Client: The target is a bacterial GGDEF domain-containing protein: MVNNEKLDSGSFEDKKAQDSLLLEKINRLEEENKGLKEAIKNLMNDELTGLKRRAFFIEKSEQDLLSVISSEKQETENRKEGFKDISFLFCDIDYFKTINDEYGHGFGDEILKEIALIIKKSVRGSDTVCRWGGEEMTVSLLGADENKAMEIAEELRKNVNDNVAVKYVTDPKYSGLKVSLSIGVSSFEPGVSFEELIKRADEAMYWAKEKGRNKVVKYSDFLKNKEK

The starting minibinder is: MTKEERLERLEDLAERIVDPLLELEEEFVEETGQPPEALRNFFDKNLFKIFEVVMKQQGFTDEEIEENFEEFAELYKERR

Co-folded model of the target and the binder:
Amino acid sequence: MVNNEKLDSGSFEDKKAQDSLLLEKINRLEEENKGLKEAIKNLMNDELTGLKRRAFFIEKSEQDLLSVISSEKQETENRKEGFKDISFLFCDIDYFKTINDEYGHGFGDEILKEIALIIKKSVRGSDTVCRWGGEEMTVSLLGADENKAMEIAEELRKNVNDNVAVKYVTDPKYSGLKVSLSIGVSSFEPGVSFEELIKRADEAMYWAKEKGRNKVVKYSDFLKNKEK
Amino acid sequence: MTKEERLERLEDLAERIVDPLLELEEEFVEETGQPPEALRNFFDKNLFKIFEVVMKQQGFTDEEIEENFEEFAELYKERR
Repeated sequence: MVNNEKLDSGSFEDKKAQDSLLLEKINRLEEENKGLKEAIKNLMNDELTGLKRRAFFIEKSEQDLLSVISSEKQETENRKEGFKDISFLFCDIDYFKTINDEYGHGFGDEILKEIALIIKKSVRGSDTVCRWGGEEMTVSLLGADENKAMEIAEELRKNVNDNVAVKYVTDPKYSGLKVSLSIGVSSFEPGVSFEELIKRADEAMYWAKEKGRNKVVKYSDFLKNKEK
Repeated sequence: MTKEERLERLEDLAERIVDPLLELEEEFVEETGQPPEALRNFFDKNLFKIFEVVMKQQGFTDEEIEENFEEFAELYKERR
């Protein structure tokens, strides 16, 4: 015989209300997780440019340098899979204060974002790009020797020089706009710390500025010229 | 708030922070092709800043954040 007992309407409404409360709780938890994730992400990424902050760049680059050092010490058996070199770029936007003074800080922020995008597109996933200071950017090129690093830096310099200002100069307000980078390059050398490698790139970049800006200088060339 | 209630909130926070950190590590691996250790080391070195950001979103004062960090850090390390 068929059982005539039916679920009462109160039992159905209680289950429906409980399901609705569970769904709302799930939505709140998902939104909280997203909010926490974004807040944490902003500790490692520069909010304006999306580039890595200095602290993350230092940590990552020190680890990458250690991996290069380990590969050098291991004999030939491990060389085929390990990175043998690392290089650093230190970039500074030429005349950035002038850009801000003439066109406003909001425009300067747009220029920073465009340059950051160009740098990110010029490198690989294994490479790290950082906003080191207000107008300073650094790049870690894992696996690149000095020659490869110079090639990447020159391509980057040319891209910025040729492709940023051109977007704006059709507006008479910006007809005099010029955007370029001065870039210093340093490369792995046994016994040289990360702190010294980044300092070398910084010094080479400063030399690039003194020699006319919109240039790439490798530290080894800076050292030869400095001796005089 | 009682001491026991405060501890329960810190334990809940320590547990809830793990998932966002793991998601960011997964994204890092996908974007870079590299193992997550560089990002984990960064998170560990910056744990106070992470705690500070999260606690401020919860409405806590700077004083409350500093008073509770050491206990949170121990709870976090147990779950990591």

Consultant: All structures and binding effects here are computed, not measured.

Client: In the binder, Arg16 forms a salt bridge with target Glu32, and Leu39 lies against target Met44 and Phe56. How do glutamine in place of Arg16 and isoleucine in place of Leu39 alter the interaction?

Consultant: They are predicted to enhance it. Gln16 gives up the salt bridge, while Ile39 keeps both partners, so either swap could be responsible. This mutant becomes the parent sequence.

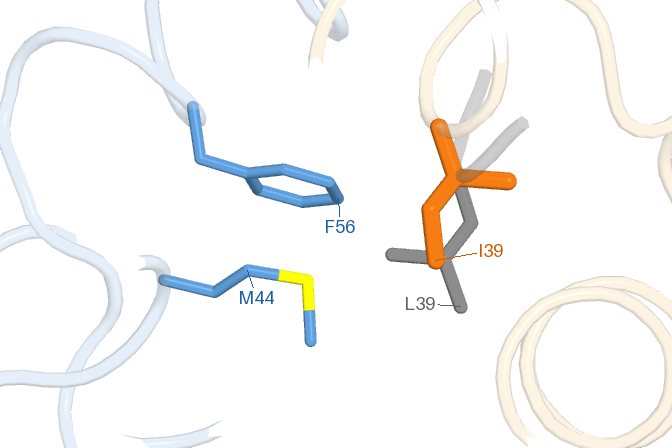
Isoleucine in place of Leu39 beside target Met44 and Phe56, with the old side chain gray, the new orange and target residues blue. These views use one predicted model apiece and draw its polar contacts as dashes; the text counts only contacts that most of the models share.

Client: Would leucine back in place of Ile39, by target Met44 and Phe56, tighten or loosen the grip?

Consultant: Loosen it greatly, as modelled. Leucine meets the same partners, but isoleucine, branching closer to the backbone, probably fits this hydrophobic patch better. Ile39 stays, and Gln16 alone seems insufficient to explain the earlier gain.

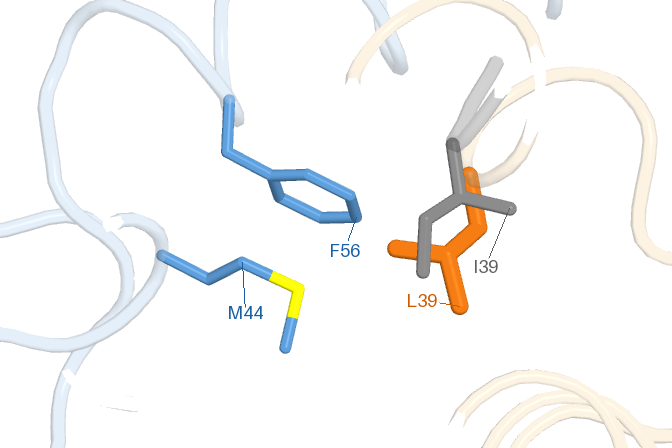
Leucine in place of Ile39, with target Met44 and Phe56.

Client: The binder's loop residue Gln34 hydrogen-bonds to target Lys60 and Asp64. With tyrosine in its place, does the mutant retain less affinity than the parent sequence?

Consultant: Yes, far less is predicted. The ring rests against target Lys52, Phe56 and Lys60, both hydrogen bonds disappear, and the binder shifts, perhaps to accommodate the bulk.

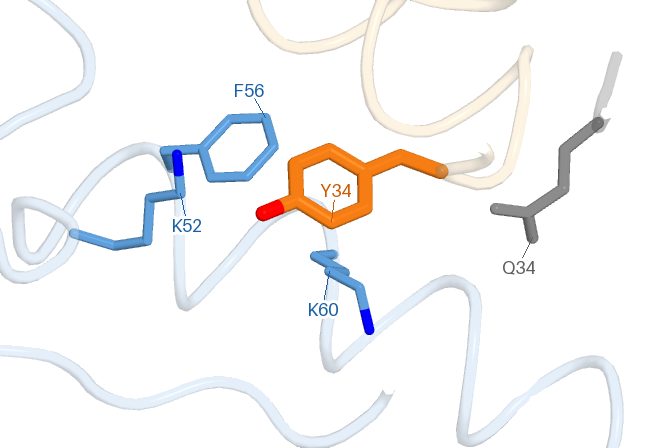
Tyrosine in place of Gln34, with target Lys52, Phe56 and Lys60 and the old binder overlaid on the new pose.

Client: Leu24, in the binder's first helix, contacts target Lys37, Ile40, Lys41 and Met44. Is the target bound less tightly with valine in its place?

Consultant: Yes, less tightly in the prediction. Valine keeps those neighbors, but it is shorter and less suited to a helix, which may explain the loss.

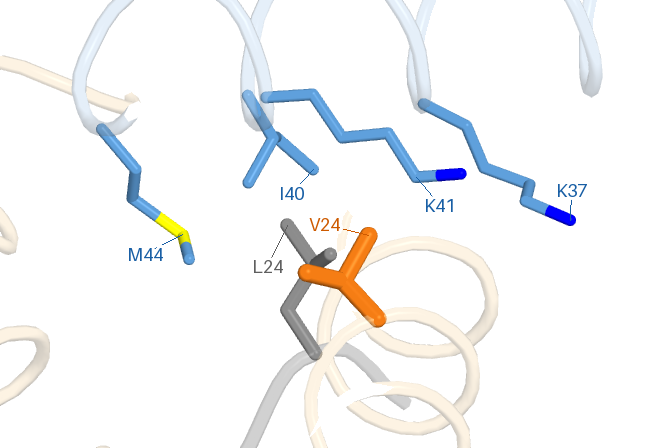
Valine in place of Leu24, with target Lys37, Ile40, Lys41 and Met44.

Client: Take arginine in place of Gln34, the partner of target Lys60 and Asp64, and leucine in place of Phe43, which covers target Ile40 and Met44. Is affinity gained or lost?

Consultant: It is expected to be lost. Arg34 forms a salt bridge with target Asp64, hydrogen-bonds to Ser67 and reaches Phe83 and Leu142. However, the binder's Leu43 only grazes target Ile40, probably weakening the hydrophobic packing.

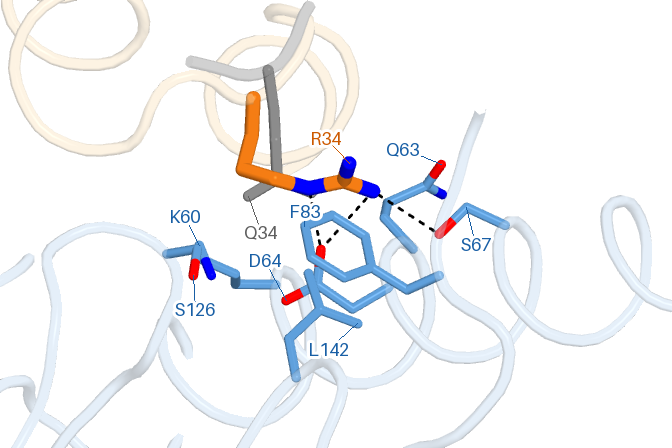
Arginine in place of Gln34, with target Lys60, Gln63, Asp64, Ser67, Phe83, Ser126 and Leu142.

Client: Is leucine in place of Phe43 alone, over target Ile40 and Met44, an improvement on the parent sequence?

Consultant: No, a large predicted step backward. Leucine again loses target Met44 and scarcely reaches Ile40, so the larger ring seems needed. Arg34 may have cushioned this loss in the previous mutant.

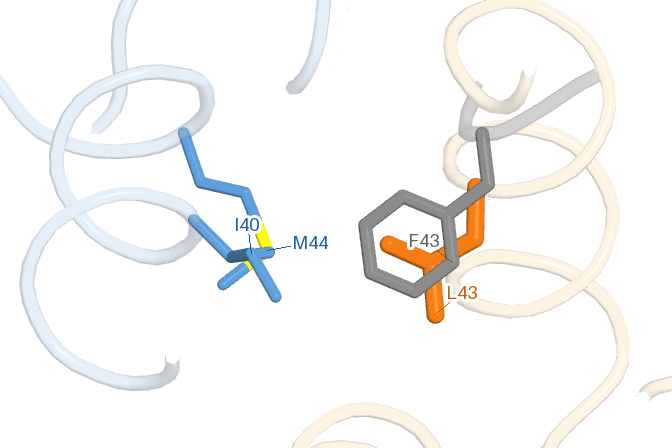
Leucine in place of Phe43, with target Ile40 and Met44.

Client: Binder Gln16 brushes target Leu29, Glu32 and Leu36, and binder Glu27 pairs with target Lys37. What do asparagine in place of Gln16 and methionine in place of Glu27 do to the interaction?

Consultant: They diminish it sharply in the model. Asn16 remains marginal, and Met27 merely skims target Lys41. The lost salt bridge is a plausible cause, though neither swap is isolated.

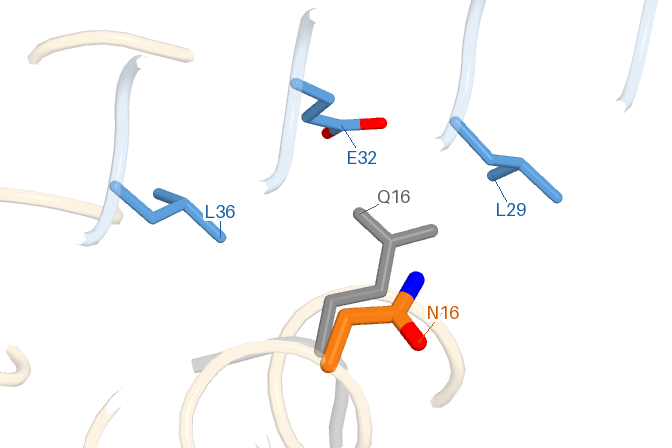
Asparagine in place of Gln16, with target Leu29, Glu32 and Leu36.

Client: Ala38, in the binder's second helix, sits against target Lys60 and Gln63. Would tryptophan in its place tighten or loosen the grip?

Consultant: The prediction is a looser grip. Tryptophan adds target Phe56, Glu59 and a hydrogen bond to Gln63, but binder Phe28, Ile39 and Phe42 each lose a partner. Its bulk may unseat them.

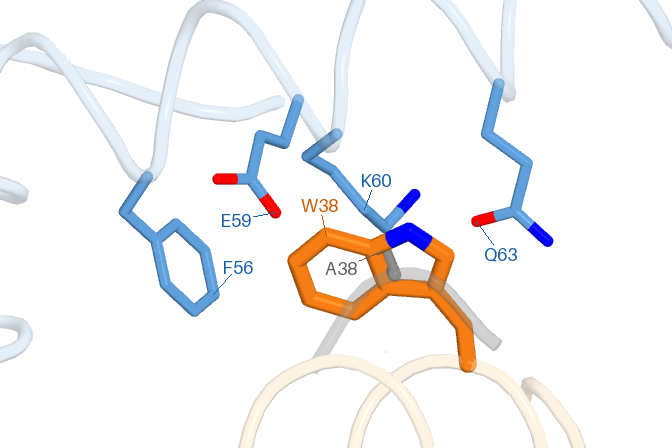
Tryptophan in place of Ala38, with target Phe56, Glu59, Lys60 and Gln63.

Client: Consider histidine in place of Gln34, which bonds to target Lys60 and Asp64, and asparagine in place of Lys45, which pairs with target Glu59. Does this mutant retain less affinity?

Consultant: Yes, it is computed to retain less. His34 bonds to target Lys60 and the Ser126 backbone but misses Asp64. Asn45 offers target Glu59 a hydrogen bond instead of an opposite charge. Either change could matter.

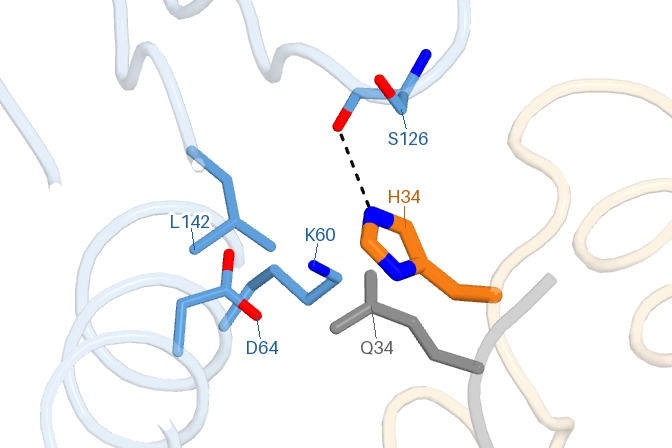
Histidine in place of Gln34, with target Lys60, Asp64, Ser126 and Leu142.

Client: Is the target held less tightly with aspartate in place of Gln34, between target Lys60 and Asp64?

Consultant: Yes, far less tightly, as predicted. Aspartate forms a salt bridge with target Lys60 but loses Asp64, which probably repels it. Glutamine's amide can serve both by accepting and donating hydrogen bonds.

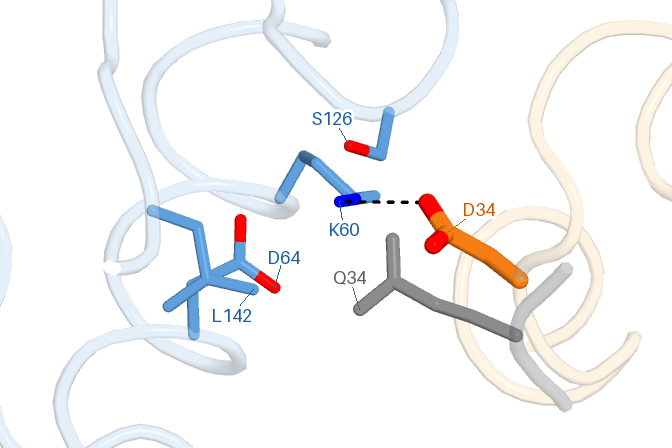
Aspartate in place of Gln34, with target Lys60, Asp64, Ser126 and Leu142.

Client: Binder Ile17 lightly touches target Leu36 and Ile40. Does histidine in its place gain or lose affinity?

Consultant: A heavy loss is expected. Histidine finds no lasting contact, and the binder shifts. Isoleucine may help seat the first helix despite its slight contact.

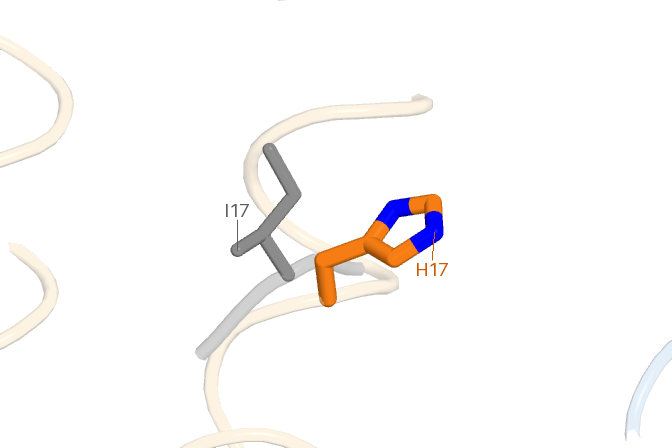
Histidine in place of Ile17, with the old binder overlaid on the new pose.

Client: Binder Gln16 skims target Leu29, Glu32 and Leu36, and binder Lys49 leans on target Leu43. Are methionine in place of Gln16 and arginine in place of Lys49 an improvement?

Consultant: No, the prediction is much worse. Met16 settles against target Glu32 and Leu36, and Arg49 keeps its partner. Binder Gln34 loses target Asp64, but the contacts at the swapped sites don't explain the drop.

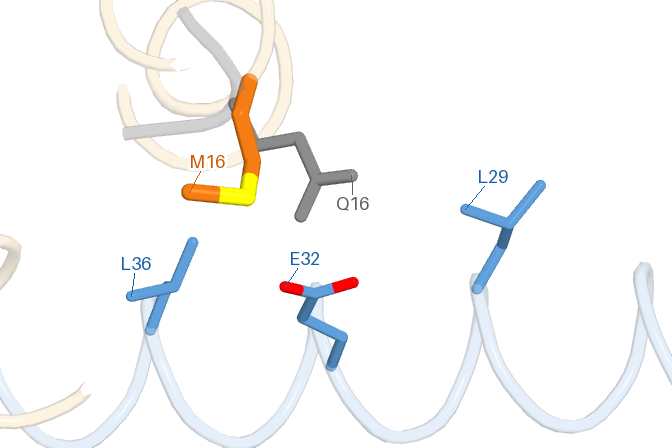
Methionine in place of Gln16, with target Leu29, Glu32 and Leu36.

Client: Binder Leu21 rests on target Ile40, and binder Glu23 forms a salt bridge with target Lys37. How do asparagine in place of Leu21 and glutamine in place of Glu23 affect the interaction?

Consultant: They are predicted to weaken it greatly. Polar Asn21 hardly meets target Ile40. Gln23 bonds to target Asn33 and touches Lys37 without pairing charges. Both swaps plausibly contribute.

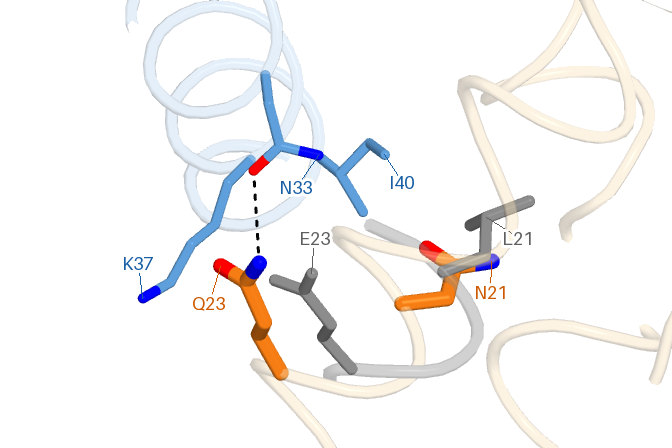
Asparagine in place of Leu21 and glutamine in place of Glu23, with target Asn33, Lys37 and Ile40.

Client: Binder Ile17 grazes target Leu36 and Ile40, and binder Glu31 grazes target Gly125 and Ser126. Would tryptophan in place of Ile17 and serine in place of Glu31 tighten or loosen the grip?

Consultant: Loosen it considerably, in the model. Trp17 has no stable partner, and Ser31 only brushes target Gly125. As with histidine, a ring may suit position 17 poorly, though the serine could share the blame.

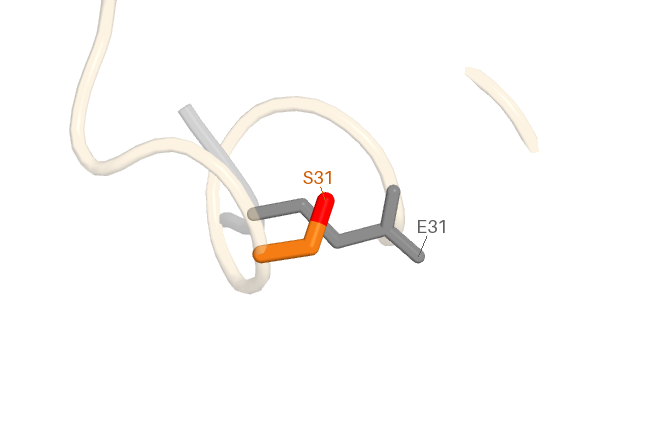
Serine in place of Glu31, with no target residue close enough to draw.

Client: Binder Glu23 pairs with target Lys37, and binder Phe42 spans target Leu43, Met44, Ala55, Phe56 and Glu59. With serine in place of Glu23 and leucine in place of Phe42, is less affinity retained?

Consultant: Yes, far less is expected. No reliable bound arrangement emerges, so the new contacts are unknown. Removing a charge and a broadly packed ring together may be too much.

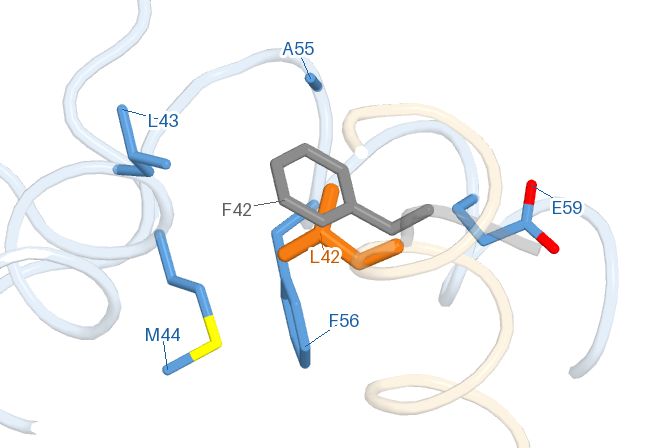
Leucine in place of Phe42, with target Leu43, Met44, Ala55, Phe56 and Glu59.

Client: Take serine in place of Glu23, target Lys37's partner, with aspartate in place of Glu31, near target Gly125 and Ser126. Is the target bound less tightly?

Consultant: Yes, much less tightly by prediction. Ser23 hydrogen-bonds to target Lys37, and Asp31 keeps no steady contact. Every mutant lacking Glu23 fares poorly, suggesting its charge matters, though each carries another swap.

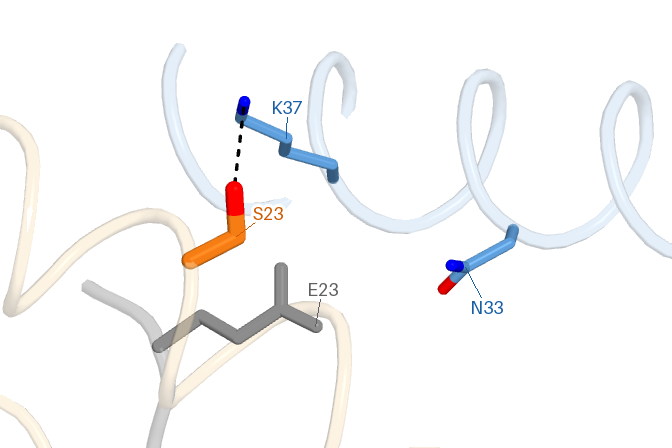
Serine in place of Glu23, with target Asn33 and Lys37.

Client: Pro20, in the binder's first helix, meets target Leu36 and Lys37. Does isoleucine in its place gain or lose affinity?

Consultant: It is predicted to gain, and this mutant becomes the parent sequence. Ile20 keeps both partners and adds target Ile40, although binder Leu24 and Phe43 lose that residue. Isoleucine probably covers this hydrophobic surface better, and it restores the backbone hydrogen-bond donor that proline lacks.

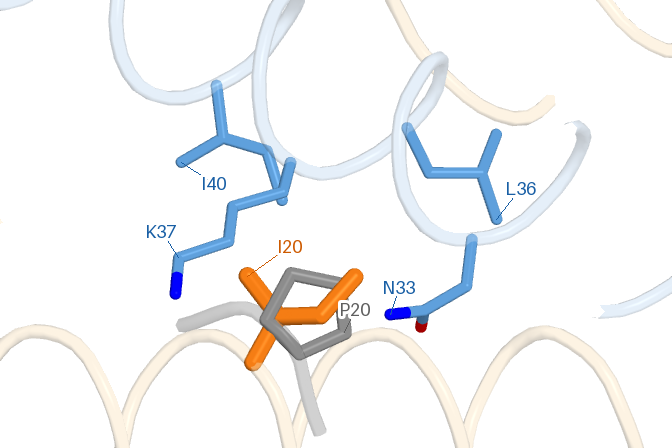
Isoleucine in place of Pro20, with target Asn33, Leu36, Lys37 and Ile40.

Client: Which design is best overall?

Consultant: That mutant, carrying Gln16, Ile20 and Ile39. Its interface is confidently modelled, and it is predicted to bind far better than the starting design: MTKEERLERLEDLAEQIVDILLELEEEFVEETGQPPEAIRNFFDKNLFKIFEVVMKQQGFTDEEIEENFEEFAELYKERR

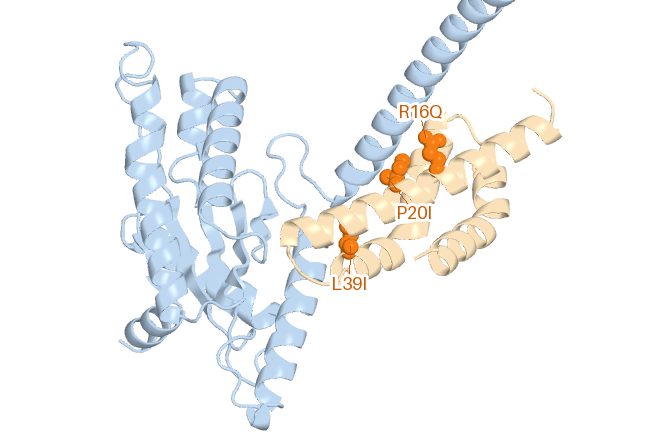
The final complex, with the target pale blue, the binder pale orange and side chains differing from the start as orange spheres.

Client: What does this target want from a binder?

Consultant: The predictions favor well-fitted hydrophobic side chains over target Leu36, Ile40, Leu43, Met44 and Phe56. On the binder, that means isoleucine at 20 and 39, leucine at 24 and phenylalanine at 43, probably with Leu21 and Phe42 too.

Around that core, they favor binder Gln34 bridging target Lys60 and Asp64. Less certainly, they favor binder Glu23 and Glu27 facing target Lys37, and binder Lys45 facing target Glu59.

They disfavor shrinking the core side chains, rings at binder position 17, tryptophan at 38, and tyrosine or aspartate at 34. Extra contacts offer little when they displace those already in place.